# Side-chain substitutions in a minibinder against Kribbella sigma-24

The starting design was an 80-residue helical minibinder modelled against RNA polymerase subunit sigma-24 from Kribbella. All structures and effects on binding were computed rather than measured.

Target sequence: MASWTEPAEQARTASDADFAGFVAARHRSLIQMAYLLTQDRHHAEDLVQIALVKSWESWHRIHGDDPAPYVRRVLLNTYFAWWRRRRSRPEQVVDELFETAGTPYQQVTENTDLFAALRRLPKRMRAIVVLRYFEDLTEIETAAALGCSVGTVKSQSHRALAKLRVDPALVVTEEE

Starting binder sequence: PYLGEPLMPFLGIPDDPPPALREAAREALEIMGAESEEEMEERARRIKEKWRERLSPEEYRILRRAIRFVRDMWRVNAAL

This is the structural model for those sequences.
């Protein structure tokens, strides 16, 4: 009598568990990546949530064994879309930044010498550095994630490292 | 995500560094494994103390810069 179950219900329950397992395993690293990119904890949390919602909507259609490359691509696409919106509406972006920057405690971690140096990098160069050196992606994986050539990844990462080596926020004084 | 040898250029370690500096920089990266701020600071202190007399003044300056960078990374990671 209780010998059969509805196949769709079993598939949905297993799919829900798969997604929950992915989120549990990867949420911290996604937040770290987003935090390094946006340099704002609130924006980083929003960015990851949007990426996860979009990935959930497409969960059944994700091909391959590892969904992390797909989720990462969604996150990066969302991030760059926000950046393009900022360039299109500078007055609105300024108002949002001003209100966010008004809370001293929210700025403590965001004012590290690391964040100051990353903030001075152009947006694509910053993303390359984050993916290559903090997420430990290969040049090929980074190129795929950003939709650019491997040659672009090589040249931009070289330039980024050169800029960082001379960045004033990373110079050590004799008093240390 | 693992922080290792590929991060060396980002820390300001020169290409093909002297063996002592290479080893000191590798130890600095292990600070990321600390489980508390107290442990992170203790690891940083021990590494600076160990290498102060074993590196040239310029090499030691490079090491202190690398340690500051890794400490910032630890704090960023801990805030998440």
């Amino acid at each position: 009598m209780a010998s059969w179950t509805e196949p769709a219900e079993q598939a949905r329950t297993a799919s829900d568990a798969d997604f929950a397992g992915f989120v549990a395993a990867r949420h911290r690293s996604l937040i770290q990546m987003a935090y390094l990119l946006t340099q704002d904890r609130h924006h980083a949390e929003d960015l990851v949530q949007i990426a996860l919602v979009k990935s959930w909507e497409s969960w059944h259609r994700i091909h391959g064994d590892d969904p992390a490359p797909y989720v990462r691509r969604v996150l990066l696409n969302t991030y760059f879309a926000w950046w393009r919106r900022r360039r299109s509406r500078p007055e609105q972006v300024v108002d949002e930044l001003f209100e966010t920057a008004g809370t001293p405690y929210q700025q403590v971690t965001e004012n590290t010498d690391l964040f100051a140096a990353l903030r001075r990098l152009p947006k694509r160069m910053r993303a390359i550095v984050v993916l290559r050196y903090f997420e430990d992606l290969t040049e090929i994986e980074t190129a795929a994630a950003l939709g650019c050539s491997v040659g672009t990844v090589k040249s931009q990462s070289h330039r980024a490292l050169a800029k960082l080596r001379v960045d004033p926020a990373l110079v050590v004084t004799e008093e240390e | 995500p693992y922080l290792g040898e590929p991060l060396m250029p980002f820390l300001g370690i020169p290409d093909d560094p002297p063996p002592a500096l290479r080893e000191a920089a590798r130890e600095a990266l292990e600070i990321m494994g600390a489980e508390s701020e107290e442990e992170m600071e203790e690891r940083a202190r021990r590494i600076k103390e160990k290498w102060r007399e074993r590196l040239s003044p310029e090499e030691y300056r490079i090491l202190r810069r690398a340690i500051r960078f890794v400490r910032d990374m630890w704090r960023v990671n801990a805030a998440l």

The binder lay against the target mainly through its fourth helix. Early in that helix, Arg61, Arg64, Arg65 and Arg68 met the target's C-terminal region, including its acidic tail. Further along, binder Phe69, Asp72 and Met73 gathered around target Leu114, and the terminal Leu80 rested on target Ile31, Gln32 and Tyr35. From the binder's first helix, Leu7 touched target Tyr133, while Phe10 sat among target Leu114, Val129, Phe134, Leu161 and Leu164. Each trial made one substitution in the best binder so far, called the incumbent.

1. The predicted interface for Arg68Lys was far better than that of the incumbent. Arginine at this fourth-helix position had formed salt bridges with target Asp113 and Glu176, whereas lysine kept only the bridge to Asp113 and also packed against that residue. The shorter cation may have fitted this one partner better than arginine fitted between two. Lys68 was carried forward.

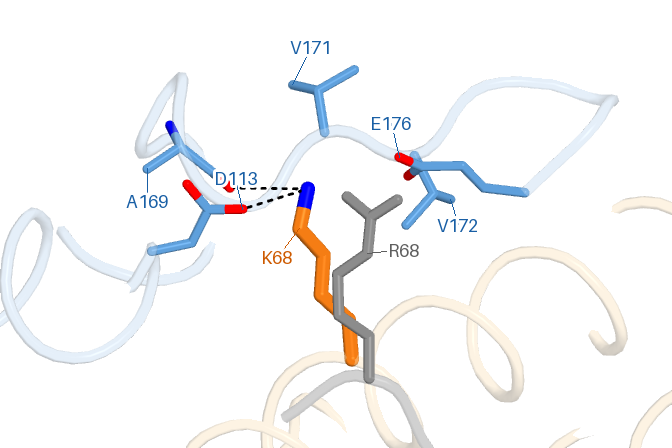
Arg68Lys near target Asp113 and Glu176, with the old side chain in gray, the new one in orange and target residues in blue. These views use one predicted model apiece and draw its polar contacts as dashes; the text goes by what most predictions agree on, which may be fewer bonds.

2. Against the incumbent, the Tyr2Gly variant probably lost on predicted affinity. Tyr2, in a loop at the binder's N-terminus, had no stable contact with the target, and glycine only grazed target Asp136. These contacts did not explain a loss, although glycine may have made the loop more flexible. Tyr2 was kept.

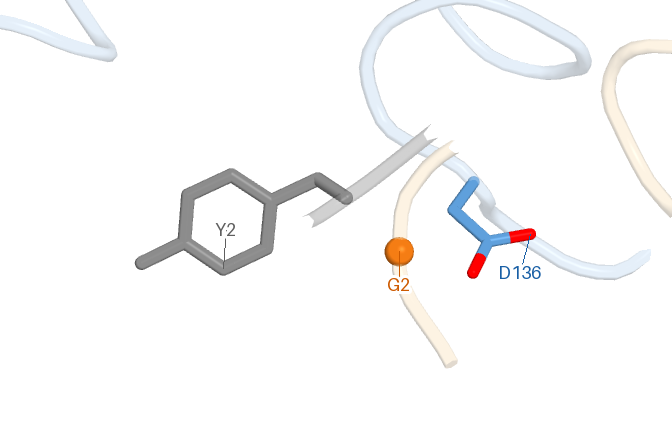
Tyr2Gly shown with target Asp136.

3. The Phe10Tyr variant was predicted to be a far worse binder than the incumbent. Phenylalanine had reached from the first helix to target Leu114, Val129, Tyr133, Phe134 and Leu164, but tyrosine packed only against target Leu161 and Leu164. Burying a hydroxyl among nonpolar side chains is costly, which plausibly displaced the ring. New contacts from binder Arg65 to the backbone of target Leu170, and from binder Phe69 to target Phe134, did not compensate, and Phe10 stayed.

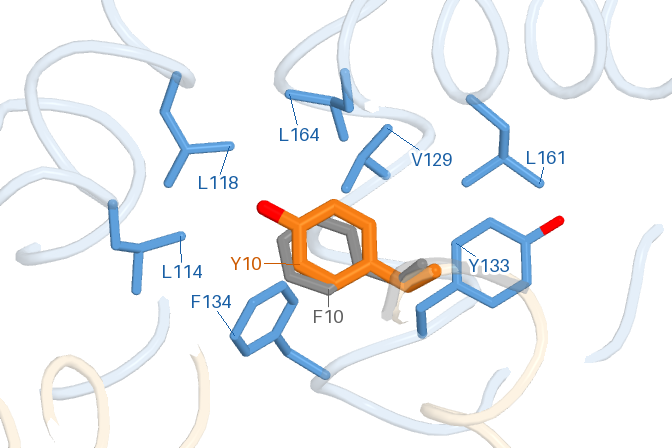
Phe10Tyr among target Leu114, Val129, Tyr133, Phe134, Leu161 and Leu164.

4. In the model, Ala79His weakened the interface with the target. Alanine, at the end of the fourth helix, had touched target Thr109 and hydrogen-bonded through its backbone to target Arg41. Histidine preserved the packing but lost the hydrogen bond, perhaps because accommodating its ring shifted the helix end. The substitution was set aside.

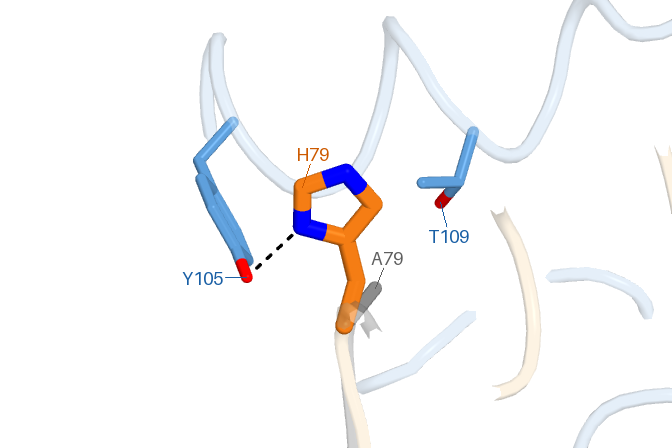
Ala79His beside target Tyr105 and Thr109.

5. Ala79Lys amounted to a downgrade in expected binding. Lysine retained the backbone hydrogen bond to target Arg41 and exchanged the contact with target Thr109 for packing and a salt bridge with target Glu110. Together with the histidine result, this suggested that a small side chain suited the site better than a large one, even one with a charged partner. Ala79 remained.

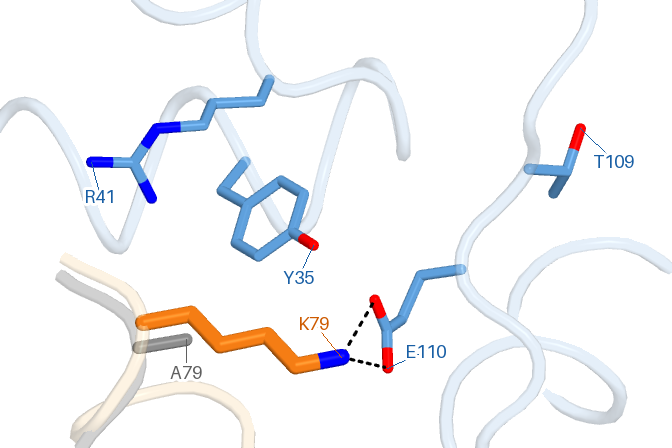
Ala79Lys with target Arg41, Thr109 and Glu110.

6. The computed interface for Phe69Ile was far better than the incumbent's. Phenylalanine in the fourth helix had lain against target Leu114 and Leu170, while isoleucine touched only Leu170. The loss of a contact did not itself account for the gain. One possibility was that the smaller aliphatic side chain stayed hydrophobic while letting the helix settle more comfortably. Ile69 joined Lys68 in the incumbent.

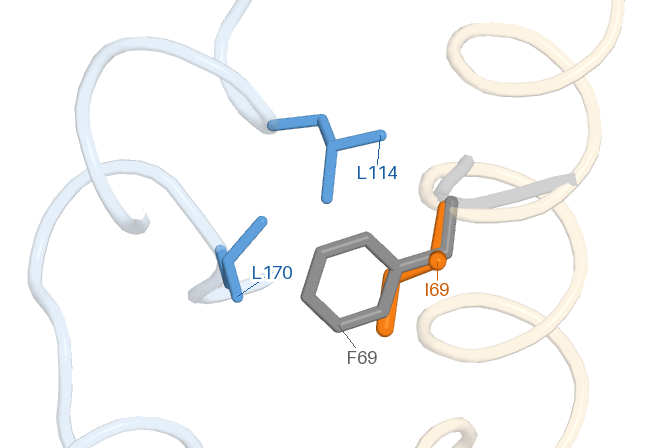
Phe69Ile beside target Leu114 and Leu170.

7. Against the incumbent, Asp72Ala lost on predicted affinity. The fourth-helix aspartate had packed against target Thr112 and Leu114 and hydrogen-bonded to the backbone of target Asp113 and Leu114. Alanine kept only the Leu114 packing. Elsewhere, binder Lys68 gained hydrogen bonds to the backbone of target Ala169 and Val171, while binder Ala79 left target Thr109. The carboxylate's hydrogen bonds apparently outweighed any repulsion from the like charge of target Asp113, and Asp72 was retained.

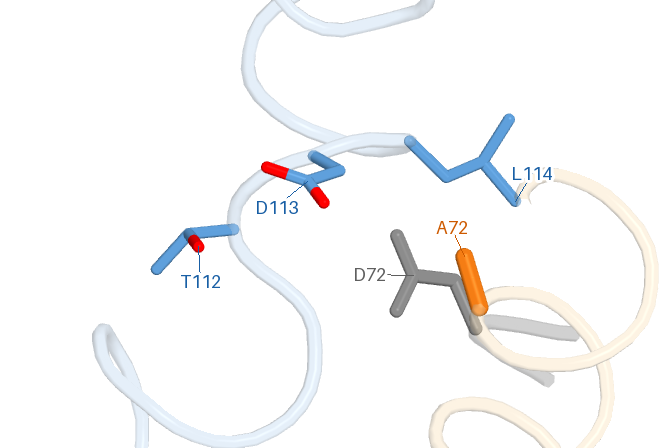
Asp72Ala with target Thr112, Asp113 and Leu114.

8. The Leu80Phe variant was predicted to be about as good a binder as the incumbent. Both terminal residues lay against target Ile31, Gln32 and Tyr35, although packing with target Arg28 gave way to a hydrogen bond from the binder backbone. Binder Phe10 and Asn77 gained contacts, while Pro9 and Val76 lost some. These exchanges seemed to balance, and Leu80 was kept.

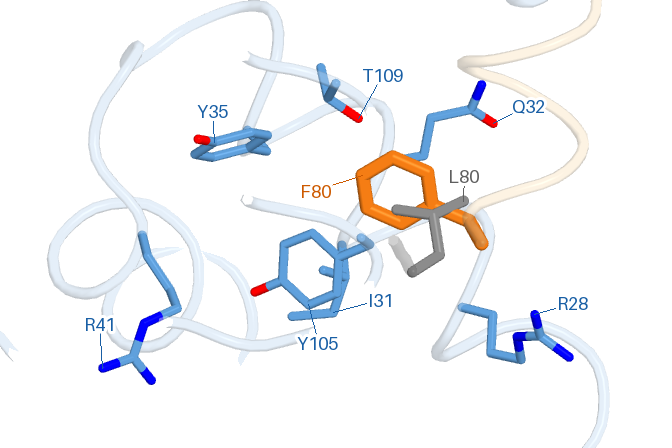
Leu80Phe near target Arg28, Ile31, Gln32 and Tyr35.

9. According to the model, Tyr2Asp left the strength of the interface essentially intact. Neither residue made a lasting contact from the N-terminal loop, consistent with a position where an aromatic ring could give way to a charge at little cost. The incumbent was unchanged.

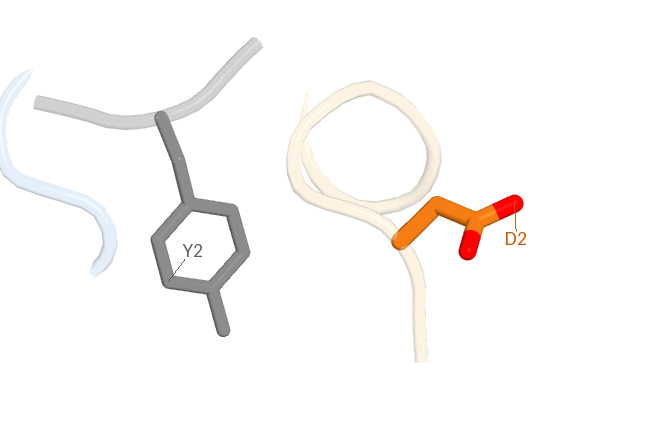
Tyr2Asp, with the old binder laid onto the new pose and no target residue close enough to be drawn.

10. Pro9Thr was roughly neutral for predicted binding. Threonine rested against target Tyr133 from the first helix, as proline had. Binder Pro6 replaced Leu7 in touching that tyrosine, and the backbone of binder Leu80 gained a hydrogen bond to target Arg41. Either compact side chain appeared adequate, and Pro9 stayed.

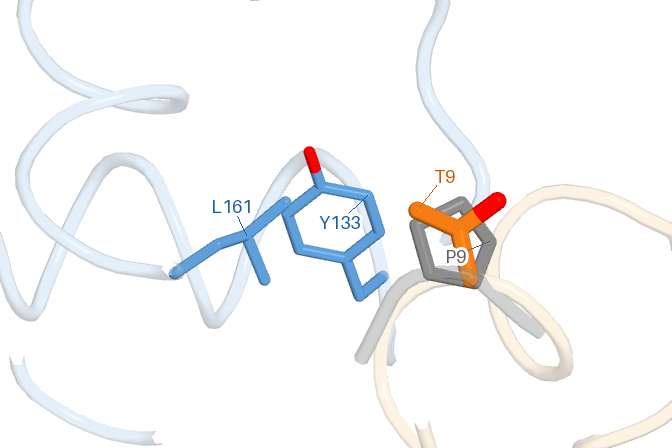
Pro9Thr with target Tyr133 and Leu161.

11. The modelled interface for Leu7Glu was far worse than that of the incumbent. Glutamate still reached target Tyr133 from the first helix, but binder Asn77 lost a hydrogen bond to target Arg28, and binder Ala79 lost contact with target Thr109. A carboxylate beside this aromatic surface may have paid a penalty for shedding water and disturbed the binder's overall seating. Leu7 was retained.

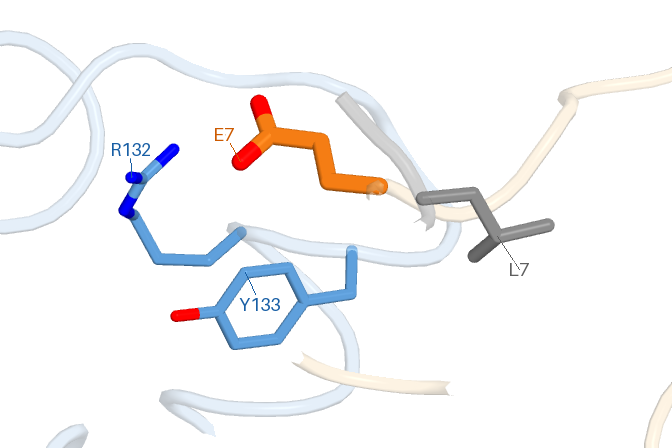
Leu7Glu beside target Arg132 and Tyr133.

12. Against the incumbent, Met73Phe won on predicted affinity. Methionine in the fourth helix had touched only target Phe134, whereas phenylalanine also reached target Gln32, Leu36 and Leu114. Binder Leu7 gained target Phe134 and binder Phe10 gained target Leu118, although binder Asn77 lost a hydrogen bond to target Arg28. The broad, rigid ring probably filled a largely hydrophobic space that methionine had left partly empty. Phe73 was carried forward.

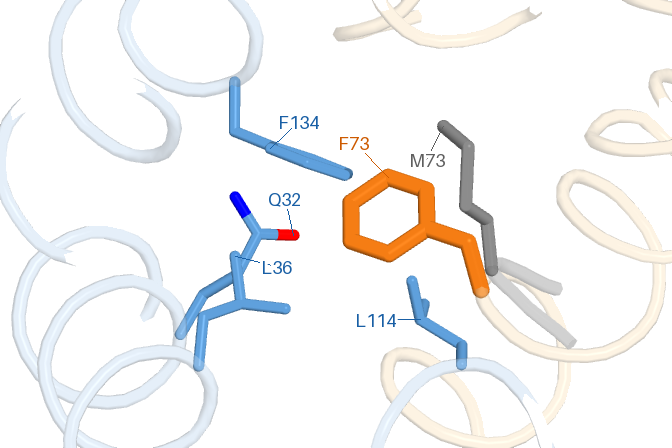
Met73Phe among target Gln32, Leu36, Leu114 and Phe134.

13. The Tyr2Thr variant was expected to bind about as well as the incumbent. Like tyrosine, threonine formed no persistent contact from this loop. With aspartate also tolerated, the probable loss with glycine seemed more likely to reflect backbone freedom than a need for the ring. Tyr2 remained.

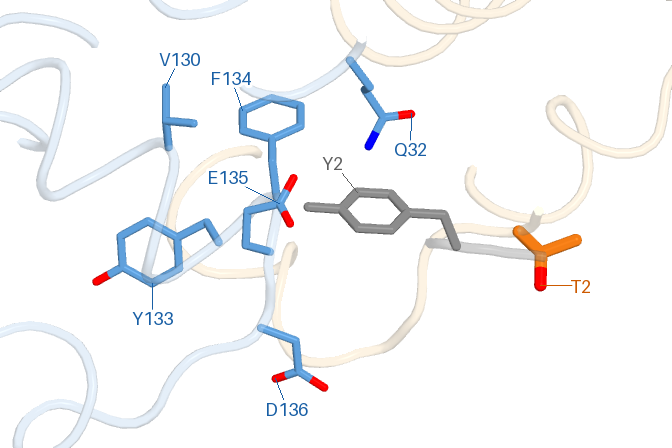
Tyr2Thr shown with target Tyr133, Phe134, Glu135 and Asp136.

14. In the model, Ile69Phe greatly weakened the interface. Restoring phenylalanine added target Leu114 to the existing contact with target Leu170, reversing trial 6. Isoleucine was thus preferred whether binder position 73 held methionine or phenylalanine, and the extra contact may have represented crowding. Ile69 was kept.

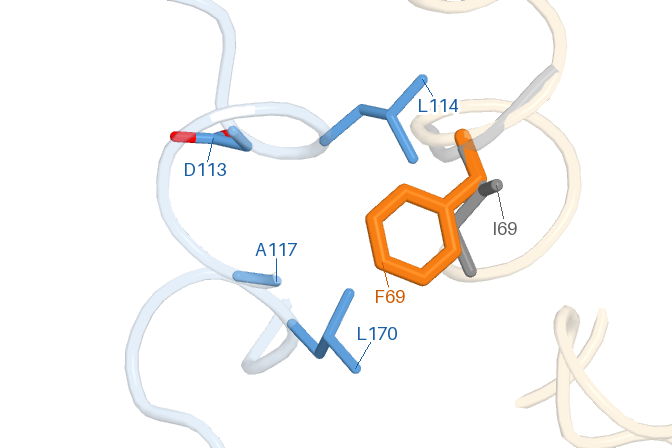
Ile69Phe near target Leu114, Ala117 and Leu170.

15. Asn77Gln was a near-neutral substitution for computed binding. Asparagine, late in the fourth helix, had hydrogen-bonded to target Gln32 and, through its backbone, to target Arg28. Glutamine kept both bonds and added a side-chain bond to Arg28, whose value may have been offset by ordering a longer side chain. The incumbent stood.

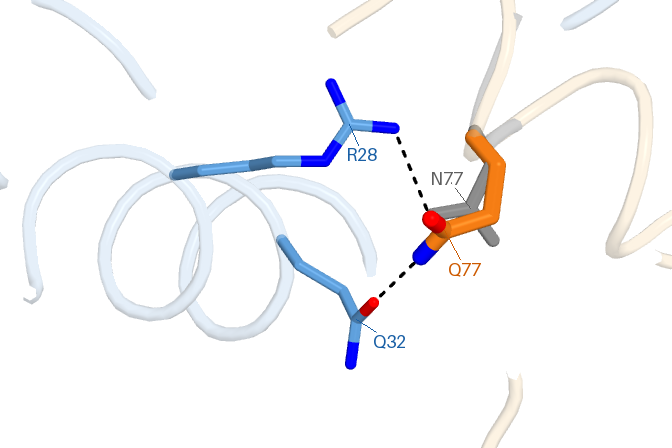
Asn77Gln with target Arg28 and Gln32.

16. Against the incumbent, Asn77Thr approximately tied on predicted affinity. Threonine lost the hydrogen bond to target Gln32 but kept the one from its backbone to target Arg28. All three residues examined here shared that backbone bond, suggesting that side-chain hydrogen bonds contributed little. Asn77 stayed.

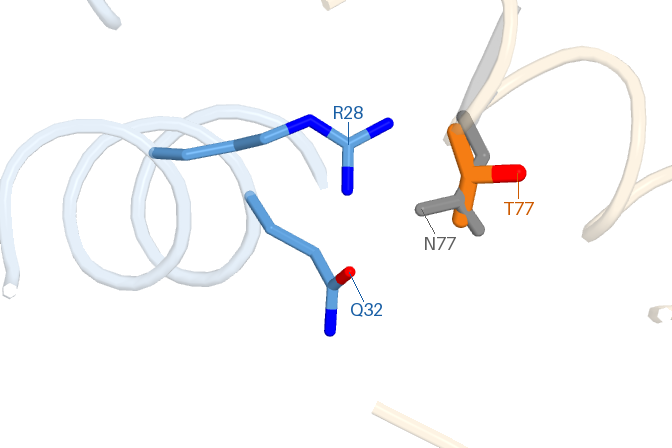
Asn77Thr with target Arg28 and Gln32.

17. The Ala78Lys variant was modelled as about as good a binder as the incumbent. Alanine near the end of the fourth helix had packed against target Tyr105, which lysine merely brushed, while binder Asn77 gained a hydrogen bond to target Arg28. The alanine contact was apparently minor or readily replaced. Ala78 was retained.

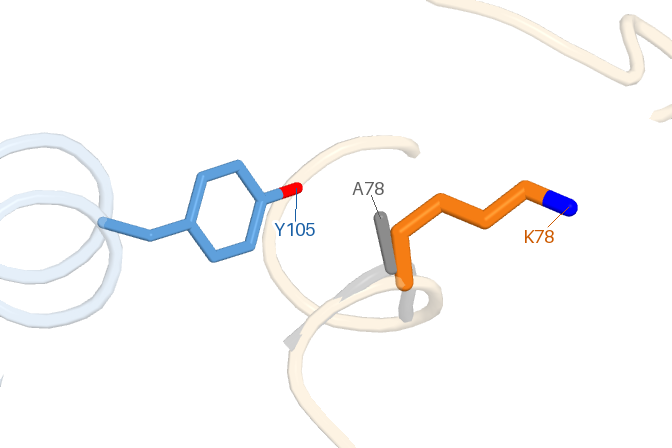
Ala78Lys beside target Tyr105.

18. According to the model, Leu80Tyr greatly weakened the interface. Leucine had rested on target Arg28, Ile31 and Gln32, whereas tyrosine lay against target Ile31, Tyr35 and Arg41, its backbone bonding to Arg28. Binder Phe73 lost target Gln32, binder Ala79 lost target Tyr105, and the packing of binder Phe10 and Val76 also changed. Since phenylalanine had been tolerated, the hydroxyl was a plausible cause, but that trial preceded Met73Phe, so any ring might now have fitted poorly. Leu80 was kept.

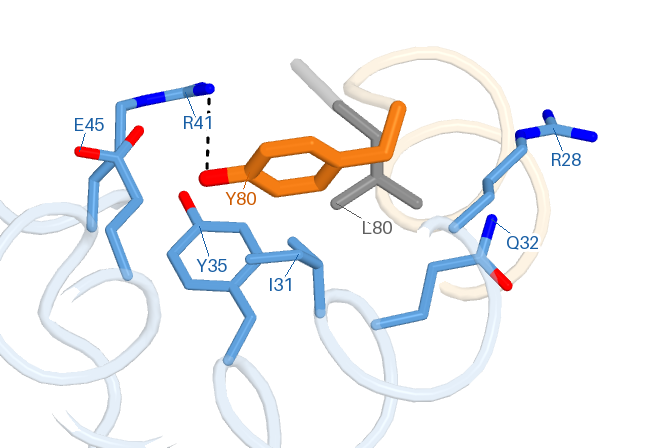
Leu80Tyr near target Arg28, Ile31, Gln32, Tyr35 and Arg41.

The best design overall was Arg68Lys + Phe69Ile + Met73Phe. It was predicted to bind far better than the starting design, and its interface was modelled with confidence.

Final binder sequence: PYLGEPLMPFLGIPDDPPPALREAAREALEIMGAESEEEMEERARRIKEKWRERLSPEEYRILRRAIKIVRDFWRVNAAL

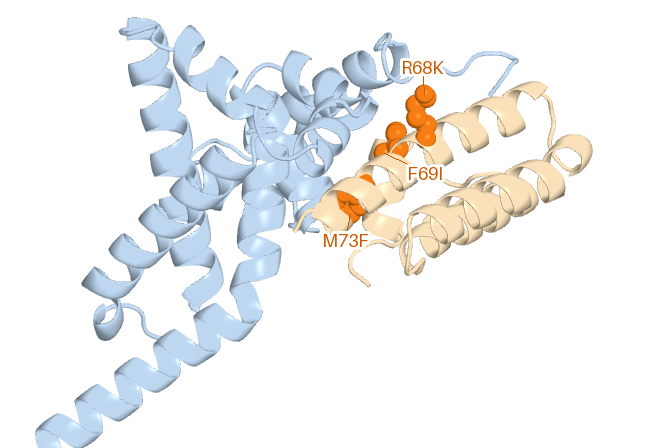
The whole final complex, with the target in pale blue, the binder in pale orange and the side chains that differ from the start as orange spheres.

Taken together, the predictions favored a closely fitted hydrophobic interface around target Leu114, Tyr133 and Phe134. On the binder, this meant leucine at position 7, phenylalanine at 10 and 73, and the smaller isoleucine at 69 against target Leu170. The favored polar residues were lysine at 68, paired with target Asp113, and aspartate at 72, bonded to the target backbone. At the binder's C-terminus, the predictions preferred a small residue at 79 and a nonpolar one at 80.

Binder positions 2, 9, 77 and 78 tolerated the substitutions tried, with the probable exception of glycine at 2. The predictions argued against a negative charge at 7, tyrosine at 10 or 80, arginine at 68, phenylalanine at 69, removal of the carboxylate at 72 and bulky side chains at 79, even where such a change brought a new contact.